The target was a rhodanese-like domain-containing protein from a Gammaproteobacteria bacterium, and the starting design was an antibody Fv. All structures, and all judgments of whether binding rose, fell or held, came from computation rather than measurement.

Target: MTSRLNAYWPRLAGLFLLGVIGFAAHAGEEGESPPSVEGATTIDIPEAQRLHAAGVKFIDVRNPRLFARRHVPGAIHLNLTDDFNLANLSATVGKDEPFVIYCSGITCSRSSDAAAWAVEWGFSQVKYFREGMAGWRDAGLPMVTSDD

Starting design: VH: QVQLVQSGAEVKKPGSSVKVSCKASGGTFSNYVVGWVRQAPGQGLEWVGSVTTIISLANYARKFQGRVTITADKSSNIAYMELTSLRFEDTAVYYCARSGDEISLYNPSNYRRELDVWGQGTTVTVSS VL: QSALTQPPSASGSPGQSVTISCTGTYNDDDDDNYVSWYQQHAGKVPKLMIFEVSKRPSGVPDRFSGSKSGNTASLTVSGLQAEDEADYYCSSSRGISMRPVFGGGTKLTVL

Modelled complex:
Amino acid sequence: MTSRLNAYWPRLAGLFLLGVIGFAAHAGEEGESPPSVEGATTIDIPEAQRLHAAGVKFIDVRNPRLFARRHVPGAIHLNLTDDFNLANLSATVGKDEPFVIYCSGITCSRSSDAAAWAVEWGFSQVKYFREGMAGWRDAGLPMVTSDD
Amino acid sequence: QVQLVQSGAEVKKPGSSVKVSCKASGGTFSNYVVGWVRQAPGQGLEWVGSVTTIISLANYARKFQGRVTITADKSSNIAYMELTSLRFEDTAVYYCARSGDEISLYNPSNYRRELDVWGQGTTVTVSS
Amino acid sequence: QSALTQPPSASGSPGQSVTISCTGTYNDDDDDNYVSWYQQHAGKVPKLMIFEVSKRPSGVPDRFSGSKSGNTASLTVSGLQAEDEADYYCSSSRGISMRPVFGGGTKLTVL
């Protein structure tokens, strides 16, 4: 999470307190999504960008309105509450084919749920992009938007 | 009808640990969400955490992160909640509960996650 | 420390309607915004009365109804009966997340 957001955010960590921002976010928030999912690989923004440029498939598990508003270019939409199932995922990616699962960001539990299900179904190259759409946007990476 | 039967009351010293069990009778946990909720004397309900048993995915309330472990055996009807580094403020009745709908293994998108069936509760008292 | 606020008490006479509010519920575009309501009689275990804002589990009478507007959810109990005297807790969760937050509870008295 050392994205452009961190670069643009005048954290004032040097003036006020070291690590206070992370500590405060940790201490008051509704729970964050898991930092890892057993059997999946957690990837950061640079790795997500690298995999996207290499043609690796991105699976967006958010609701349809969020997908329509903006998504990673070329992302395949499998809404977690409707379309995300063994049959549809198997029709989209091979069991040993690398692919990326993402949702809105660190507070979104959809992508960790989806990654855990994909692992349970025997997919061996699940990439868990925890920072999601928010991280992608804040890094200034290209998006498909409803105005496109 | 499924019934959830919890282990008996515990009296513990500060700094120790407690492990509460919850057994499903007349039903199963294996394709459900199992949650844990506590209620301190005279207080309201407080979510501790949950586990989705099929995928072994646990989620914990922030205040318990690092002190609680919630497990359920995929093949058994027993779930556990272990709370460590006990404090006086942990004195409460601890309830286990199971979600209302069975999760479809290959098509999990349409299941109720709300805690529908509740155990009788386990009183944990932390005192010197 | 709950983000959800409920009135500490409510009351009504038999046959009347009472509405219990729950403020601070999730209202985010990012996901679904689910609300549940639980009934707890003194000395008893909680019982699920409403889930997904307005749905009733089997066996819960239709005189219990739920609704939501913005950050506020409401439980309405119509046709009050003596047996409705209990504590009522709202719970708010974001999408299918298993991280609910509970309100502080409302003691409903039937006069």

Residues are numbered sequentially along each chain, not by an antibody scheme. Heavy-chain CDR-H2 and CDR-H3 covered the target helix bearing Trp117, Glu120 and Trp121, and CDR-H3 also reached target residues 81–86. Aspartates in light-chain CDR-L1 paired with target Arg65, Arg69 and Arg110, while CDR-L3 met target Leu80, Thr81 and Thr107. Each mutant was built from and compared with the best design so far, termed the reference.

## Heavy-chain P108V

Pro108 in CDR-H3 lay against target Trp117 and Trp121. With P108V, the binder was expected to bind about as tightly. Valine kept both tryptophans and added target Leu80 and Phe84, but heavy-chain Tyr106 lost its backbone hydrogen bond to target Leu86, perhaps cancelling the benefit.

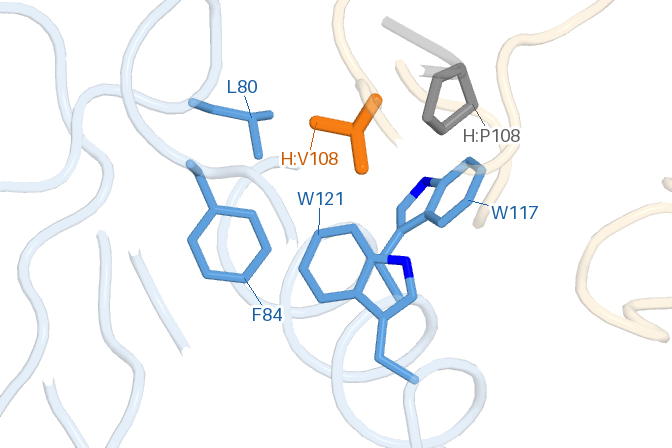
Heavy-chain P108V with target Leu80, Phe84, Trp117 and Trp121 (old side chain gray, new orange, target blue). These views use one predicted model apiece and draw its polar contacts as dashes; only those that persist from model to model count as bonds in the text.

## Light-chain D29I

Asp29 in CDR-L1 formed salt bridges with target Arg65 and Arg69. Its replacement by isoleucine left predicted binding essentially unchanged. Ile29 found no stable partner, and light-chain Tyr26 took up Arg65. The salt bridges appeared dispensable, as solvent-exposed ones often are.

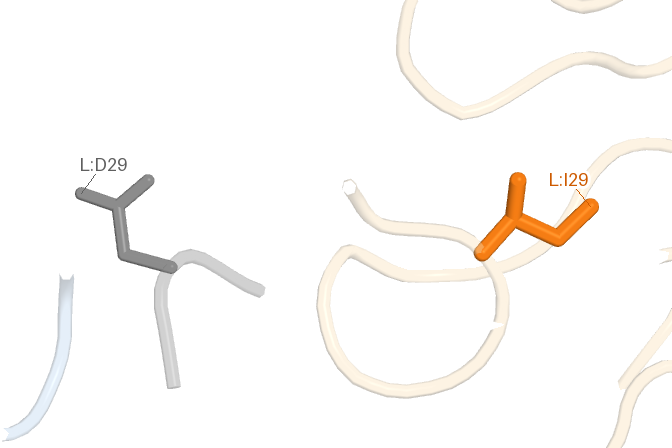
Light-chain D29I, with no target residue near enough to draw.

## Heavy-chain I55R and light-chain D29Y

Ile55 in CDR-H2 rested on target Ala116, Trp117 and Glu120, and Asp29 paired with the two arginines. The prediction for this mutant was far worse. No reliable pose emerged. A long, charged arginine may have suited the largely nonpolar site poorly, but the replacements were not separated.

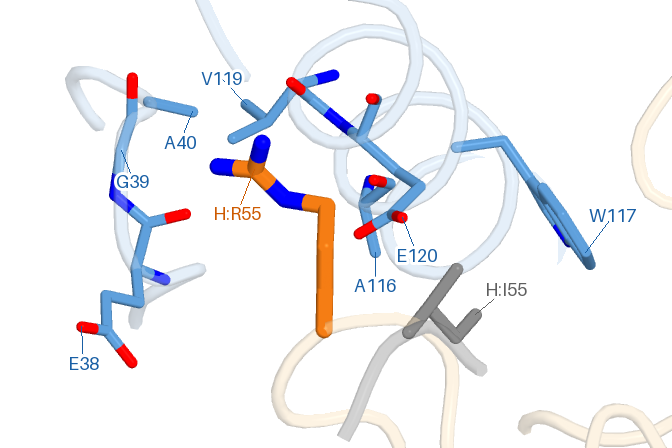
Heavy-chain I55R near target Ala116, Trp117, Val119 and Glu120.

## Heavy-chain R113F and light-chain D29V

Arg113 in CDR-H3 only grazed target Asp113, while Asp29 held its salt bridges. The mutant underperformed the reference in predicted binding. Phe113 made no lasting contact, and Val29 leaned on target Arg65. Since isoleucine had been tolerated at 29, losing a positive charge near target Asp113 was a plausible, unproven cause.

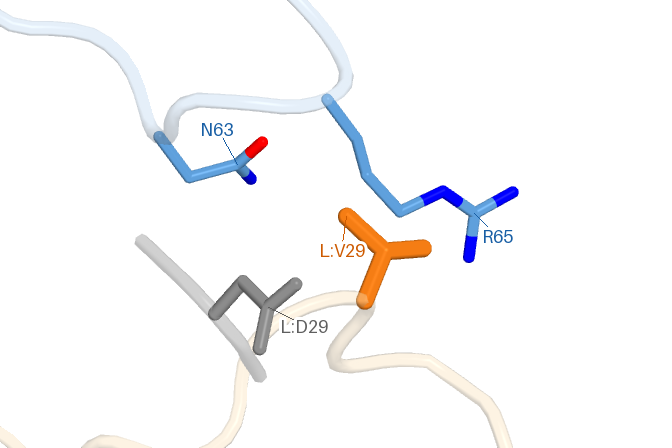
Light-chain D29V with target Asn63 and Arg65.

## Heavy-chain L57Q

Leu57 in CDR-H2 touched target Ser112 and Asp113. Modelled binding of L57Q was about the same. Glutamine settled against target Ala116 instead, suggesting that this position did not require a hydrophobic side chain.

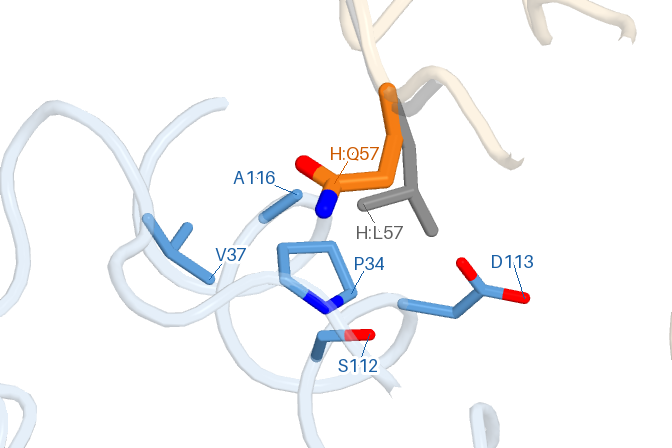
Heavy-chain L57Q with target Ser112, Asp113 and Ala116.

## Heavy-chain I55Y and N107S

Ile55 covered target Ala116, Trp117 and Glu120, and Asn107 in CDR-H3 met target Asn85. The computed outcome was a loss. Tyrosine kept Trp117 and Glu120 but not Ala116, and serine merely brushed its surroundings. Extra bulk at 55 or weaker packing at 107 could each have been responsible.

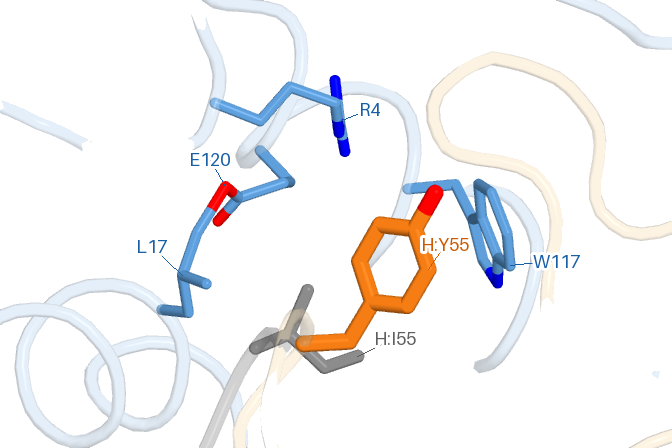
Heavy-chain I55Y with target Trp117 and Glu120.

## Heavy-chain L57I and Y106D

Leu57 touched target Ser112 and Asp113. Tyr106 in CDR-H3 contacted target Leu86 and Trp121 and shared a backbone hydrogen bond with Leu86. This mutant was expected to bind about as tightly as the reference. Ile57 moved to target Val37 and Ala116. Asp106 lost Trp121 but kept both interactions with Leu86, so the backbone probably mattered more than the ring.

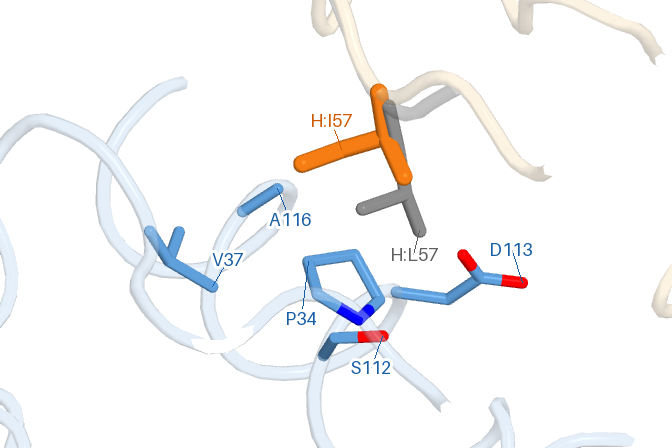
Heavy-chain L57I with target Val37, Ser112, Asp113 and Ala116.

## Light-chain D29L

Asp29, the partner of target Arg65 and Arg69, became leucine. Predicted binding showed no real change. Leu29 scarcely reached target Asn63, again suggesting that the charge was unnecessary.

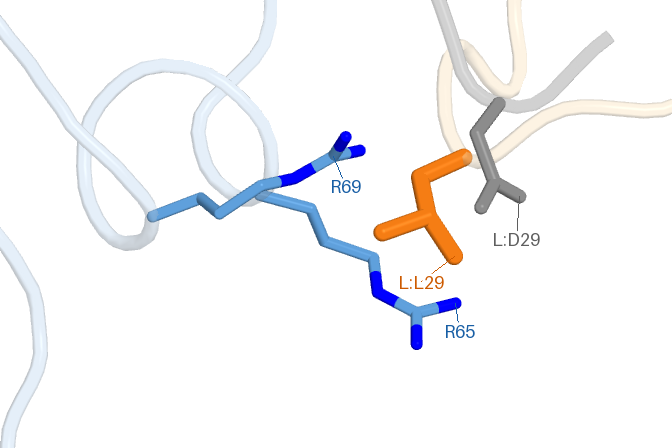
Light-chain D29L with target Arg65 and Arg69.

## Heavy-chain Y106L and light-chain D31G

Tyr106 engaged target Leu86 and Trp121, and Asp31 in CDR-L1 formed a salt bridge with target Arg110. The predicted result was worse. Leu106 retained only the backbone bond, Gly31 had no steady partner, and light-chain Asp32 also lost Arg110. Glycine may have loosened the loop, although reduced packing at 106 could have contributed.

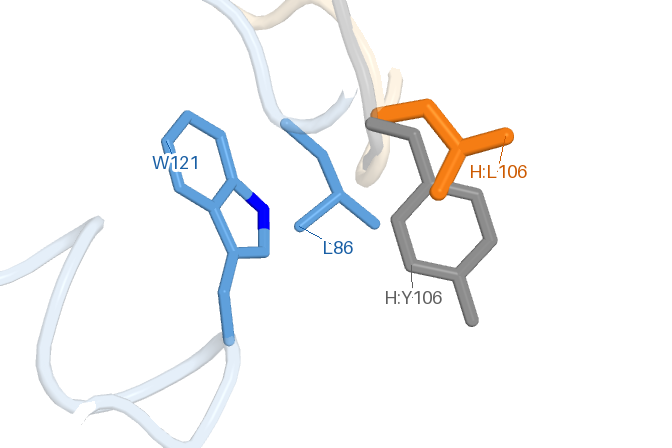
Heavy-chain Y106L with target Leu86 and Trp121.

## Light-chain D31T

Asp31, paired with target Arg110, was replaced by threonine. The mutant roughly matched the reference in modelled binding. Thr31 only skimmed target Asn63, but light-chain Asp32 kept its bridge to Arg110, so one such bridge may have sufficed.

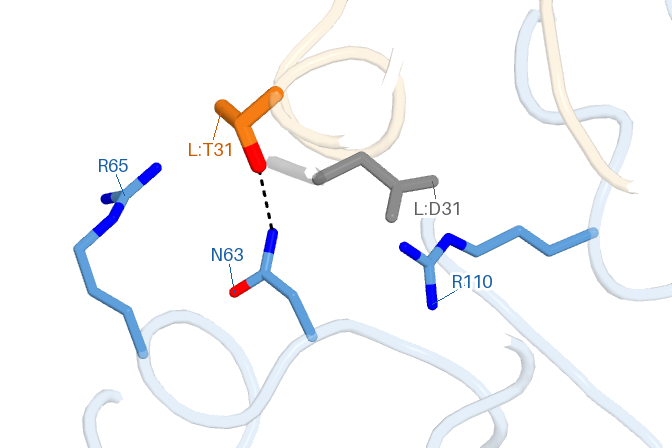
Light-chain D31T with target Asn63, Arg65 and Arg110.

## Heavy-chain I54V and light-chain R94S

Ile54 in CDR-H2 lay on target Trp117 and Glu120, and Arg94 in CDR-L3 hydrogen-bonded to target Thr107. Predicted binding improved, and this mutant became the reference. Val54 kept only Trp117, Ser94 lightly touched target Ser109, and the Fv adopted a different pose. The smaller side chains may have allowed this reseating, but neither was tested alone.

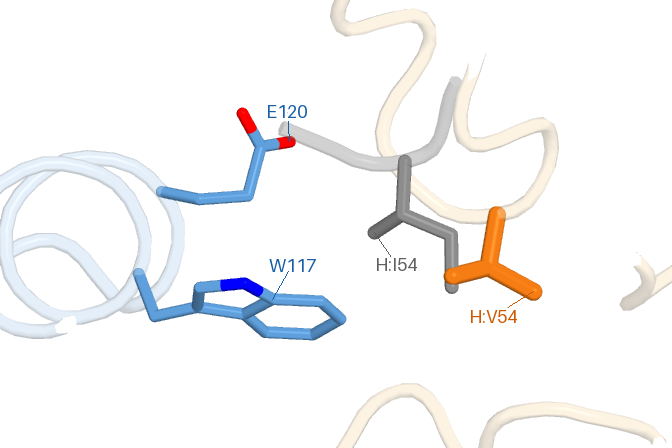
Heavy-chain I54V with target Trp117 and Glu120.

## Heavy-chain P108L and light-chain D29N

In the new pose, Pro108 still sat on target Trp117 and Trp121, whereas Asp29 only grazed target Asn63, Leu66 and Ser104. The computed outcome was about even. Leucine added target Leu80 and Phe84, as valine had, and Asn29 hydrogen-bonded to target Arg69. Possibly offsetting this, heavy-chain Ser109 left target Thr81 and Asp82, and light-chain Arg99 lost a salt bridge to target Asp113.

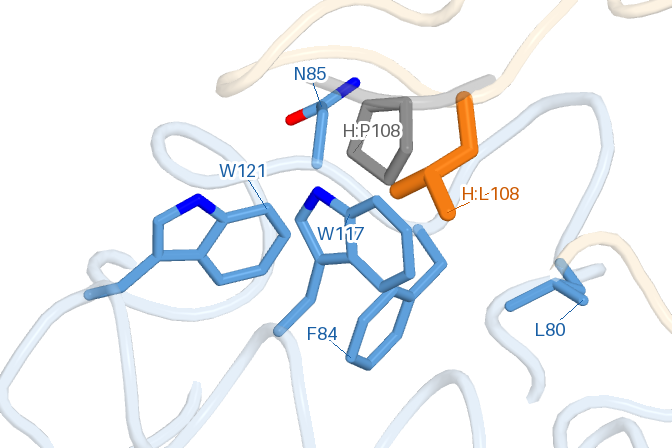
Heavy-chain P108L with target Leu80, Phe84, Trp117 and Trp121.

## Light-chain D28F

Asp28 in CDR-L1 had no consistent contact with the target. With D28F, the binder was expected to bind more tightly, and the replacement was carried forward. Phe28 likewise had no stable partner. Light-chain Ser94 gained a hydrogen bond to the backbone of target Ser109, but the contacts did not clearly explain the gain.

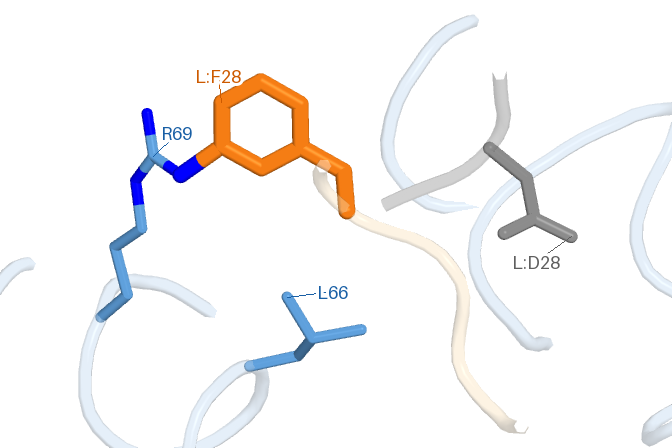
Light-chain D28F with target Leu66 and Arg69.

## Light-chain F28D and S97L

Phe28, which lacked a steady contact, reverted to aspartate. Ser97 in CDR-L3 hydrogen-bonded to target Asp113 through both backbone and side chain. The outcome was a predicted improvement, and the mutant became the reference. Leu97 kept the backbone bond and packed against target Asp113 and Trp117. Asp28 now met target Asn63 and Leu66.

Only S97L distinguished this mutant from the earlier I54V/R94S reference, which isolated its benefit over that design. Covering more of the tryptophan was the likely reason.

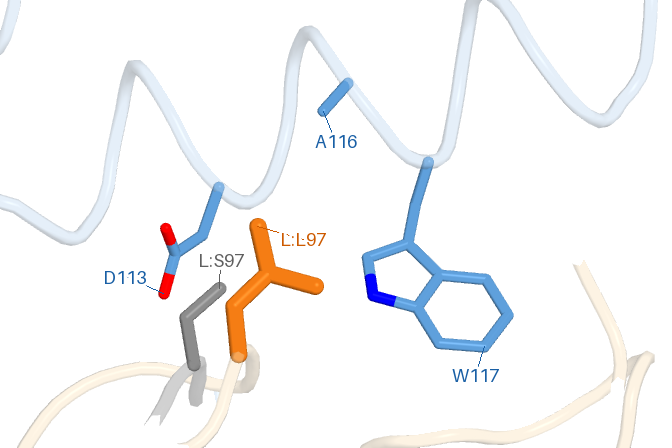
Light-chain S97L with target Asp113, Ala116 and Trp117.

## Heavy-chain S109G and light-chain D29S

Ser109 in CDR-H3 lay on target Thr81 and Asp82, hydrogen-bonding to the latter's backbone. Asp29 now engaged target Ser104, Cys108 and Arg110. Predicted binding stayed about level, and the reference was retained. Both new residues made only glancing contact. Possibly in compensation, light-chain Asp30 took over target Ser104 and heavy-chain Tyr106 regained target Trp121.

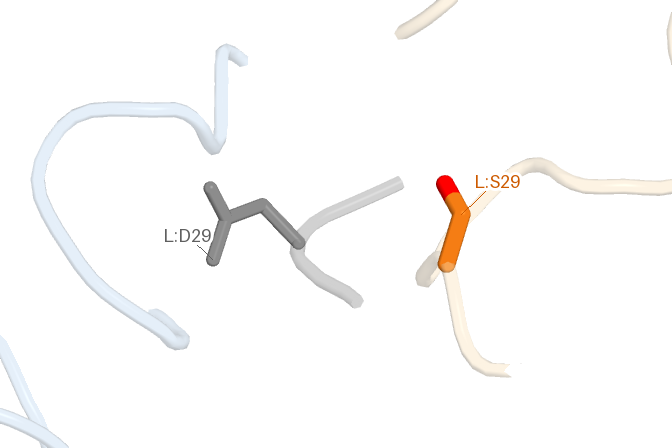
Light-chain D29S, with no target residue near enough to draw.

## The final design and what the target favored

The best design carried heavy-chain I54V and light-chain R94S and S97L. Its predicted binding was far better than at the start, and its interface was modelled with confidence.

Final design: VH: QVQLVQSGAEVKKPGSSVKVSCKASGGTFSNYVVGWVRQAPGQGLEWVGSVTTVISLANYARKFQGRVTITADKSSNIAYMELTSLRFEDTAVYYCARSGDEISLYNPSNYRRELDVWGQGTTVTVSS VL: QSALTQPPSASGSPGQSVTISCTGTYNDDDDDNYVSWYQQHAGKVPKLMIFEVSKRPSGVPDRFSGSKSGNTASLTVSGLQAEDEADYYCSSSSGILMRPVFGGGTKLTVL

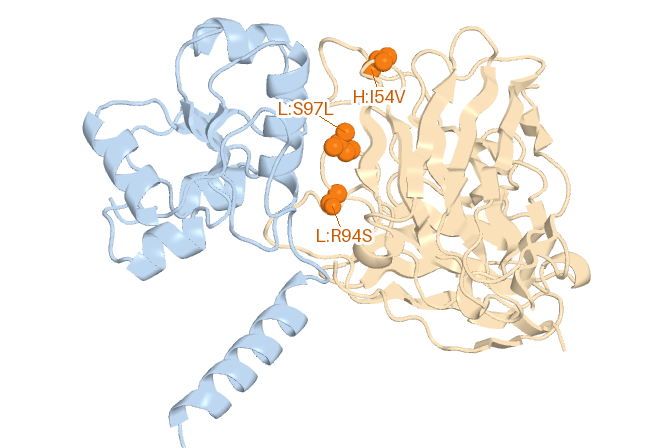
The final complex, with the target pale blue, the binder pale orange and side chains differing from the start as orange spheres.

The predictions favored compact, mostly aliphatic side chains around target Trp117: heavy-chain Val54, Ile55, Ile103 and Pro108, and light-chain Ile96 and Leu97. Backbone hydrogen bonds flanked this cluster, from heavy-chain Leu105 to target Trp121, heavy-chain Tyr106 to target Leu86, and light-chain Ile96 and Leu97 to target Asp113. The favored pose also had a small serine at light-chain 94, a salt bridge from light-chain Arg99 to target Asp113, and a CDR-L1 aspartate, Asp30, on target Arg110.

Heavy-chain 57 and light-chain 29 accepted varied side chains, and valine or leucine at heavy-chain 108 brought no net predicted gain. The predictions argued against arginine or tyrosine at heavy-chain 55, phenylalanine at heavy-chain 113 and glycine at light-chain 31, although each was tested only alongside a second replacement.